# Shaping a minibinder for 3-dehydroquinate dehydratase

How can one small protein complement a surface that mixes strand backbone, nonpolar side chains and charges of both signs? This site on 3-dehydroquinate dehydratase from Lachnospira eligens poses that problem for an 84-residue minibinder. All structures and outcomes here are computed predictions, untested by experiment.

Target sequence: MKILVMNGPNINFLGIREKGIYGEQNYEALVSMIQKKAEELGADVEVFQSNHEGAIIDKIQEAYYNDVDGIVINPGAFTHYSYAVRDALASVAAIPKIEVHISNVHTREEFRHTSVTVPVCNGQVVGLGLKGYLYAMEAVVDLAMKK

Starting binder: GTLYFQLGSDDDDDDGKLFIPYRDKKGREQTLEAPDKDKDNVAEVANYQLLKDGLLDEEEKITYDDDDDPEDILFKAFLVILRQ

Modelled complex:
Amino acid sequence: MKILVMNGPNINFLGIREKGIYGEQNYEALVSMIQKKAEELGADVEVFQSNHEGAIIDKIQEAYYNDVDGIVINPGAFTHYSYAVRDALASVAAIPKIEVHISNVHTREEFRHTSVTVPVCNGQVVGLGLKGYLYAMEAVVDLAMKK
Amino acid sequence: GTLYFQLGSDDDDDDGKLFIPYRDKKGREQTLEAPDKDKDNVAEVANYQLLKDGLLDEEEKITYDDDDDPEDILFKAFLVILRQ
Repeated sequence: MKILVMNGPNINFLGIREKGIYGEQNYEALVSMIQKKAEELGADVEVFQSNHEGAIIDKIQEAYYNDVDGIVINPGAFTHYSYAVRDALASVAAIPKIEVHISNVHTREEFRHTSVTVPVCNGQVVGLGLKGYLYAMEAVVDLAMKK
Repeated sequence: GTLYFQLGSDDDDDDGKLFIPYRDKKGREQTLEAPDKDKDNVAEVANYQLLKDGLLDEEEKITYDDDDDPEDILFKAFLVILRQ
């Protein structure tokens, strides 16, 4: 079972900027939590992060060729306007996908209320902090094991 | 449709509400909301609503153990909905 966890722009600055939004935990803690959860699920995990739209698109395409069984994606700001990321996610339709946001984006700026990427995902987990990644990982594993 | 697992306002962690917006089998918009932080109550509300909506069978009722918190219980409901 292969899971790809993808983090978009600035997610690697977790714990450095806007602590009130992302709490006191940092990106290293997030990666450790993801790796521990993958062991508990009996899954191989890759954690990928990029600030570059094209790199995210390329990684999604790579997931198809590498037989990735599930994608957990926090697209960062691309969530709200990147039809290119949306189209890349749609192109790997057979791979279960859960979109994640650490904070409740619906209580923030109006432009954050819309996700152009979630319509091509199976669902979304929002506002549960870093634990939301762990729920999303369990969800894609559950979907991948269903025929 | 779009499904998401959402905590209420992050300003009130003790008062945060857990809910899952979804569409039932008739295409109607629904929300499964945890009534409080009591695990028995969360499981009861989730089971009642999902059984009524035809998304869950009696043999598949959501259960929990001592290690589960209320979020874990509602997440099990999220999985039931997501599998549809």

Each design changes the current lead, initially the starting binder.

## 1. L3F

Binder loop residue L3 grazes the target's G123. What does L3F do?

Predicted binding is about the same, and the lead stands. F3 only brushes the target's C121 and N122, probably too lightly to matter.

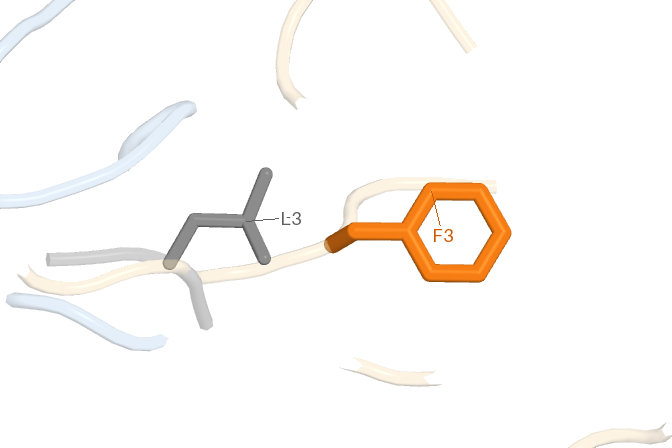
L3F, with the old side chain gray and the new one orange; target residues, blue in close-ups, are too distant to appear here. These views use one predicted model apiece and draw its polar contacts as dashes; only those that persist from model to model count as bonds in the text.

## 2. E71G/F78R

In the binder's second helix, E71 forms a salt bridge with target K131, and F78 rests on target V125. How does E71G/F78R fare?

It is a large predicted loss and is dropped. The binder cannot be placed reliably. Glycine may loosen the helix and arginine may bring charge onto a nonpolar patch, but their effects cannot be separated.

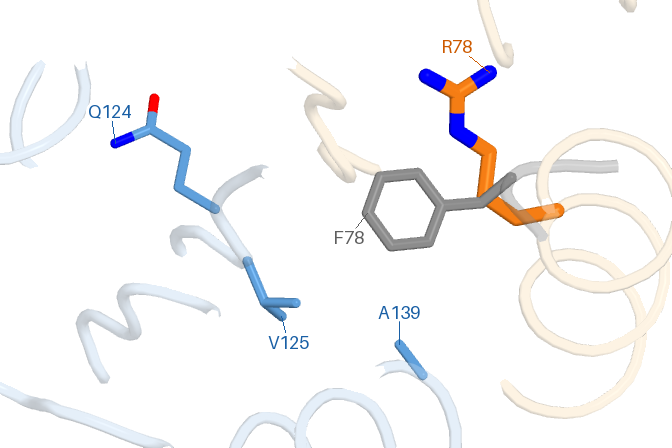
F78R with target Q124, V125 and A139.

## 3. F5Y/L79E

The binder's F5 makes a backbone hydrogen bond with target Q124, while its helical L79 lies against target A139 and D142. What follows from F5Y/L79E?

Predicted binding is much weaker, so neither change stays. Y5 keeps the backbone bond, while E79 sits near the target's acidic E138 and D142. Repulsion is plausible, though this pair does not isolate it.

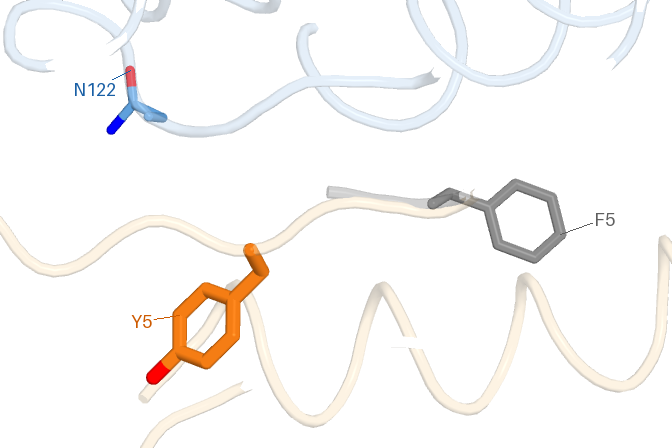
F5Y with target N122.

## 4. Y4R/L82D

Binder loop residue Y4 has no steady contact, whereas helical L82 nestles against target I98, N122 and L143. What is expected of Y4R/L82D?

The pair is expected to hurt greatly and is discarded. No dependable pose emerges. Aspartate probably suits L82's largely nonpolar surroundings poorly, although Y4R may contribute.

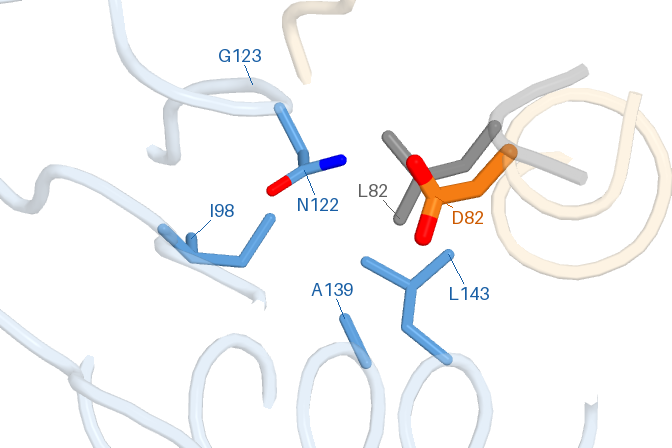
L82D with target I98, N122, G123, A139 and L143.

## 5. L18F

L18, on the binder's second strand, just reaches target L128. Does L18F alter the prediction?

The change is computed to be unfavorable, so leucine stays. F18 makes fuller contact with L128, which does not explain the loss.

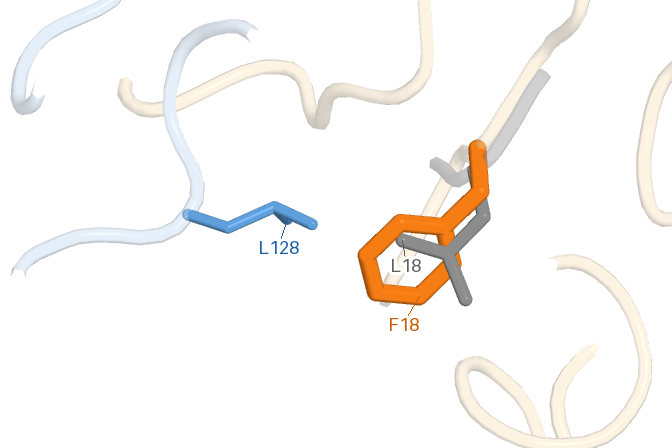
L18F with target L128.

## 6. Q6V

On the binder's first strand, Q6 skims target H106 and V126. What comes of Q6V?

Predicted binding is essentially unchanged, and Q6 remains. Valine, which generally suits strands, settles against V126 without evident benefit.

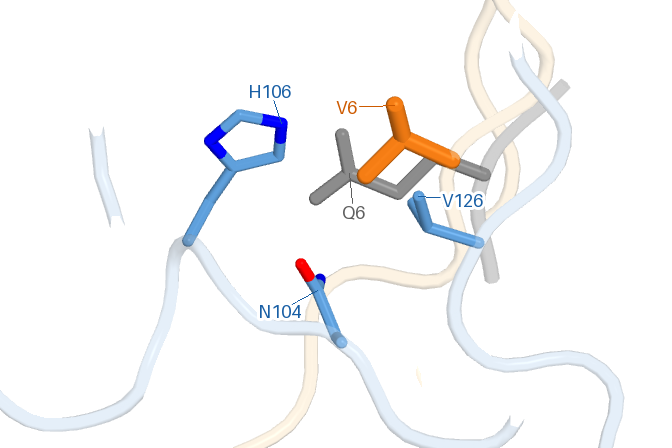
Q6V with target N104, H106 and V126.

## 7. E71K/L79F

Binder E71 pairs with target K131, and binder L79 touches target A139 and D142. How does E71K/L79F compare?

It is computed to be strongly unfavorable and is set aside. With no trustworthy pose, explanations are tentative: lysine may repel K131, or phenylalanine may crowd the surface around A139.

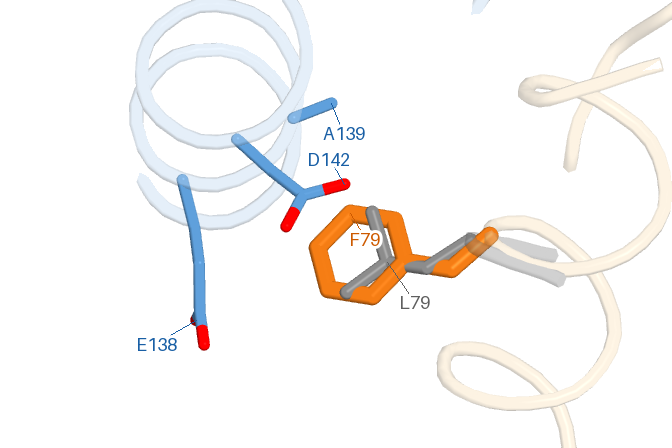
L79F with target E138, A139 and D142.

## 8. E71A

E71A replaces the binder glutamate that pairs with target K131 by a small nonpolar residue. What happens?

Predicted binding is stronger, and this design becomes the current lead. A71 lies against target Y135. Alanine favors helices and may fit the ring well, while binder D69 and D72, also partners of K131, may make the lost salt bridge dispensable.

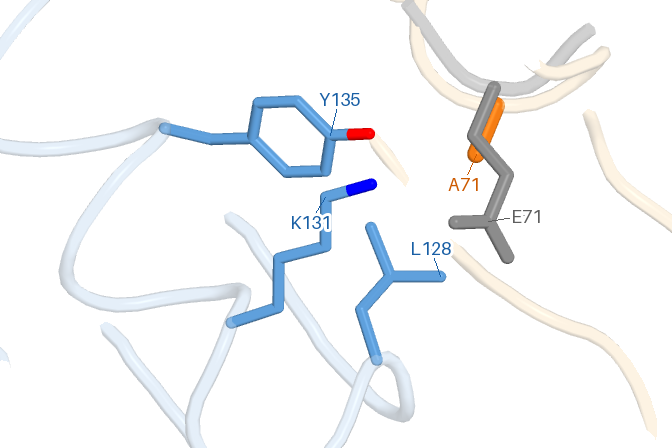
E71A with target L128, K131 and Y135.

## 9. L79E

Binder L79 still meets target A139 and D142. What does L79E do alone?

It brings a large predicted loss, so leucine is retained. E79 approaches target E138 and D142, likely trading nonpolar contact for repulsion. A new backbone hydrogen bond between binder R83 and target K146 does not compensate. This change could account for design 3's result.

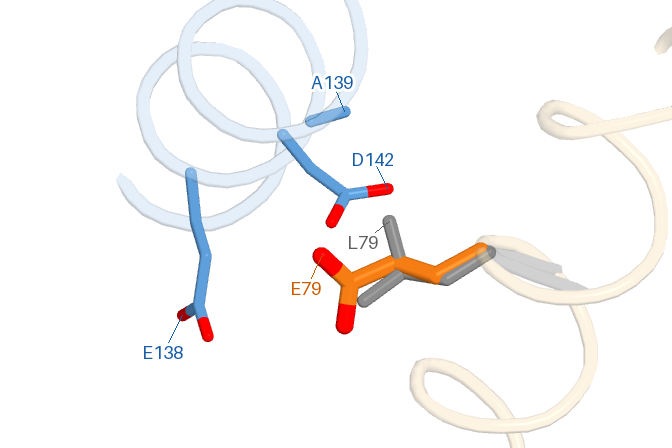
L79E with target E138, A139 and D142.

## 10. D69T

From a binder loop, D69 forms a salt bridge with target K131. Where does D69T leave predicted binding?

It stays about level, and the lead is kept. T69 grazes target Y135, and binder D72 also loses its bridge to K131. A new backbone hydrogen bond between binder S9 and target N104 may offset the lost bridges.

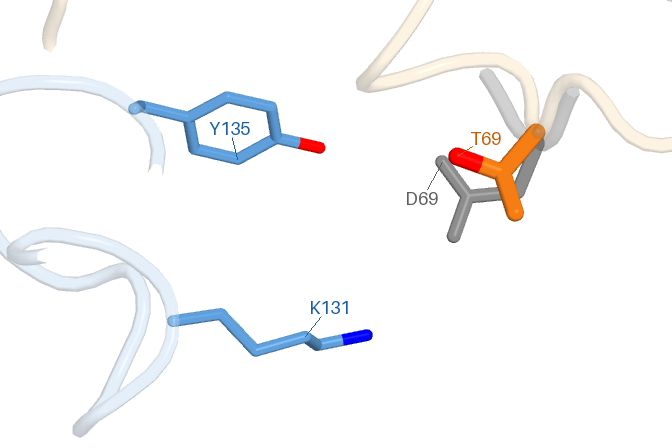
D69T with target K131 and Y135.

## 11. D72F

The binder's helical D72 makes a salt bridge with target K131 and hydrogen bonds with target Y135. How does D72F fare?

It is expected to hurt badly and is not adopted. F72 rests against Y135, but the polar bonds disappear. Contact with a ring apparently cannot replace them.

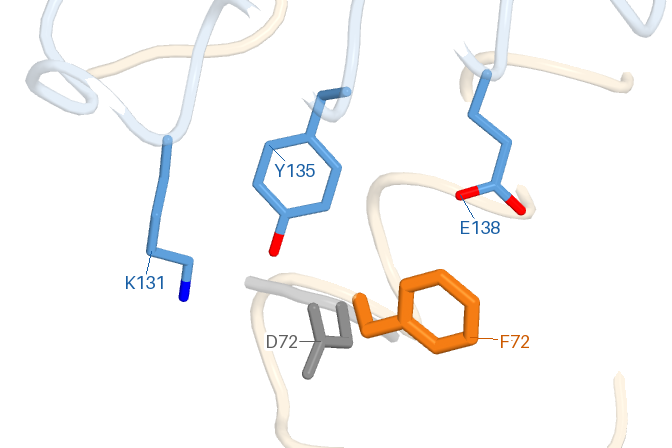
D72F with target K131, Y135 and E138.

## 12. F5K/Q6T

In the current lead, binder F5 pairs its backbone with target Q124 and V126 and touches V125, L128 and Y135. Binder Q6 hydrogen bonds to target N104 and contacts V126. What results from F5K/Q6T?

The pair yields a predicted gain and becomes the current lead. The pose shifts. K5 keeps the backbone bond to Q124, while T6 hydrogen bonds to Q124 and lies against it and V126. Binder L7 gains backbone pairing with Q124 and contact with V125, and binder D12 bonds to the backbone of N104. The strands may now align better, though neither change can be credited alone.

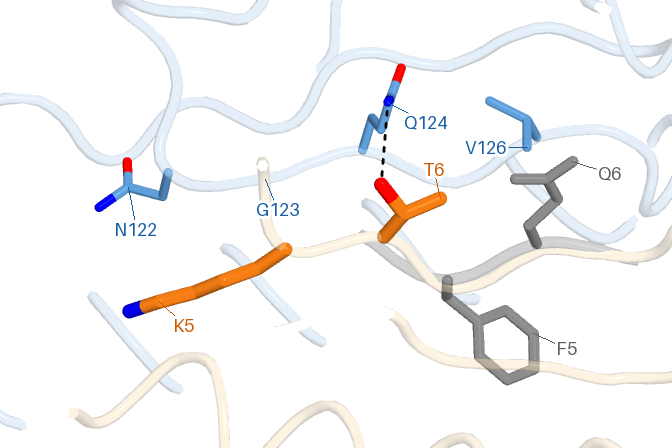
F5K/Q6T with target N122, G123, Q124 and V126.

## 13. D65T

Binder loop residue D65 has no lasting target contact. What is the effect of D65T?

It is computed to be neutral and is not carried forward. T65 likewise finds no steady partner, probably lying outside the interface.

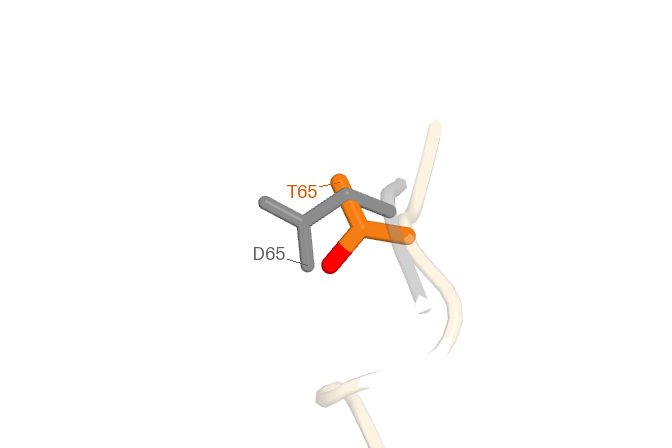
D65T, with no target residue near enough to draw.

## 14. F75V

The binder's helical F75 spans target Y135, E138 and A139. How does F75V compare?

Predicted binding is weaker, so phenylalanine stays. V75 reaches only Y135. Binder L79 picks up E138, but binder D72 loses its salt bridge to target K131 and its backbone hydrogen bond with Y135. The larger ring probably helps seat the helix.

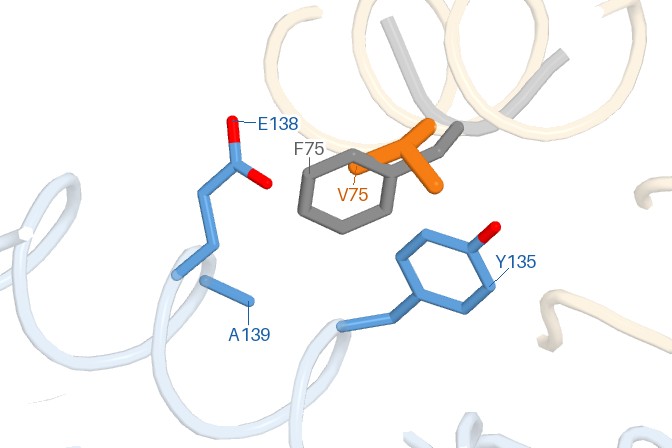
F75V with target Y135, E138 and A139.

## 15. K5R

Binder K5 pairs with target Q124, backbone to backbone. What does K5R bring?

Predicted binding hardly moves, and lysine remains. R5 makes the same bond, suggesting that either basic side chain serves.

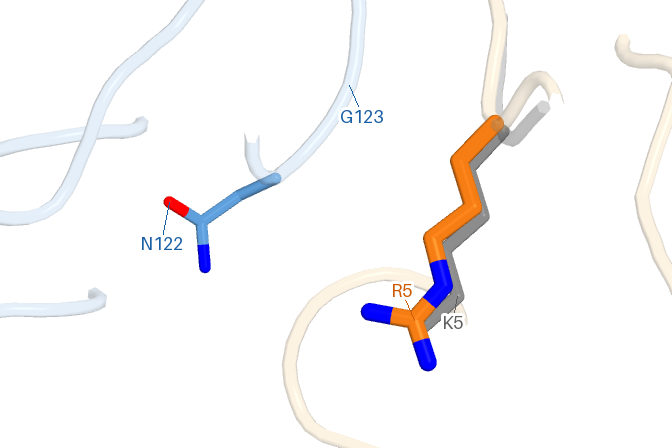
K5R with target N122 and G123.

## 16. A71W/R83Y

Binder A71 touches target Y135. Along the same helix, R83 forms a salt bridge with target D142 and lies against the like-charged K146. What follows from A71W/R83Y?

The predicted loss is large, and the lead holds. W71 contacts target L128, K131 and Y135, while Y83 hydrogen bonds to D142 and touches it, L143 and K146. Binder L18 also meets L128. Yet the salt bridges from binder positions 72 and 83 vanish, which may outweigh the added contact. Neither change is isolated.

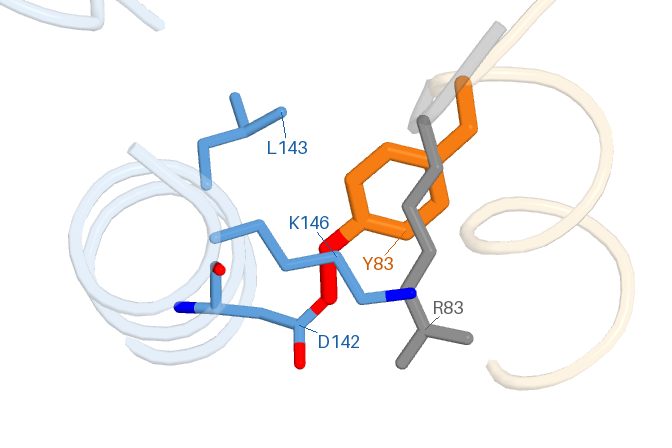
R83Y with target D142, L143 and K146.

## 17. D13S

D13, in an acidic binder loop, has no consistent target partner. What happens with D13S?

Predicted binding is much the same, so D13 stays. S13 also makes no steady contact, which probably explains the indifference.

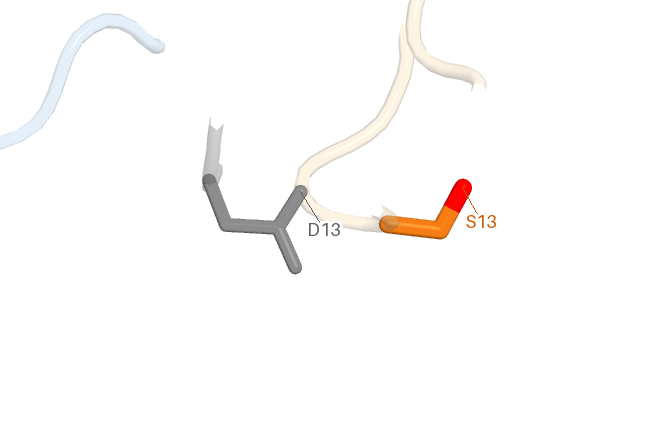
D13S, with no target residue close enough to show.

## What this target wants from a binder

The best is design 12, carrying F5K/Q6T/E71A. Its interface is confidently modelled, and its predicted binding is far stronger than the starting binder's.

Final binder: GTLYKTLGSDDDDDDGKLFIPYRDKKGREQTLEAPDKDKDNVAEVANYQLLKDGLLDEEEKITYDDDDDPADILFKAFLVILRQ

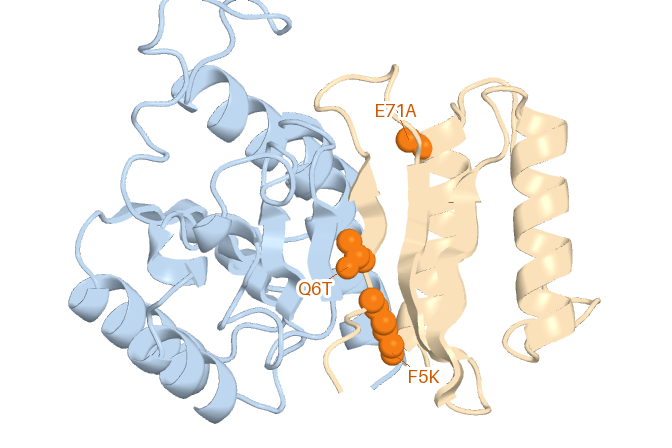
The final complex, with the target pale blue, the binder pale orange and side chains that differ from the start as orange spheres.

The predictions favor a binder strand and helix working together. Along and beside the strand, binder K5, L7 and S9 pair their backbones with the target's Q124 to V126 stretch, and nonpolar L7 covers target V125, L128 and Y135. Lysine or arginine at binder position 5 is favored in combination with T6.

On the helix, they favor small A71 against target Y135, acidic D72 for target K131 and Y135, aromatic F75 across target Y135, E138 and A139, and leucine at 79 over A139. Nonpolar F78 and L82 and basic R83 complete this binder face, though they are changed only in pairs.

The predictions argue against an acid at binder position 79, shrinking F75 to valine, or phenylalanine at 18 or 72. Extra contact alone does not ensure stronger predicted binding, and the changes tried at binder positions 3, 13, 65 and 69 make little difference.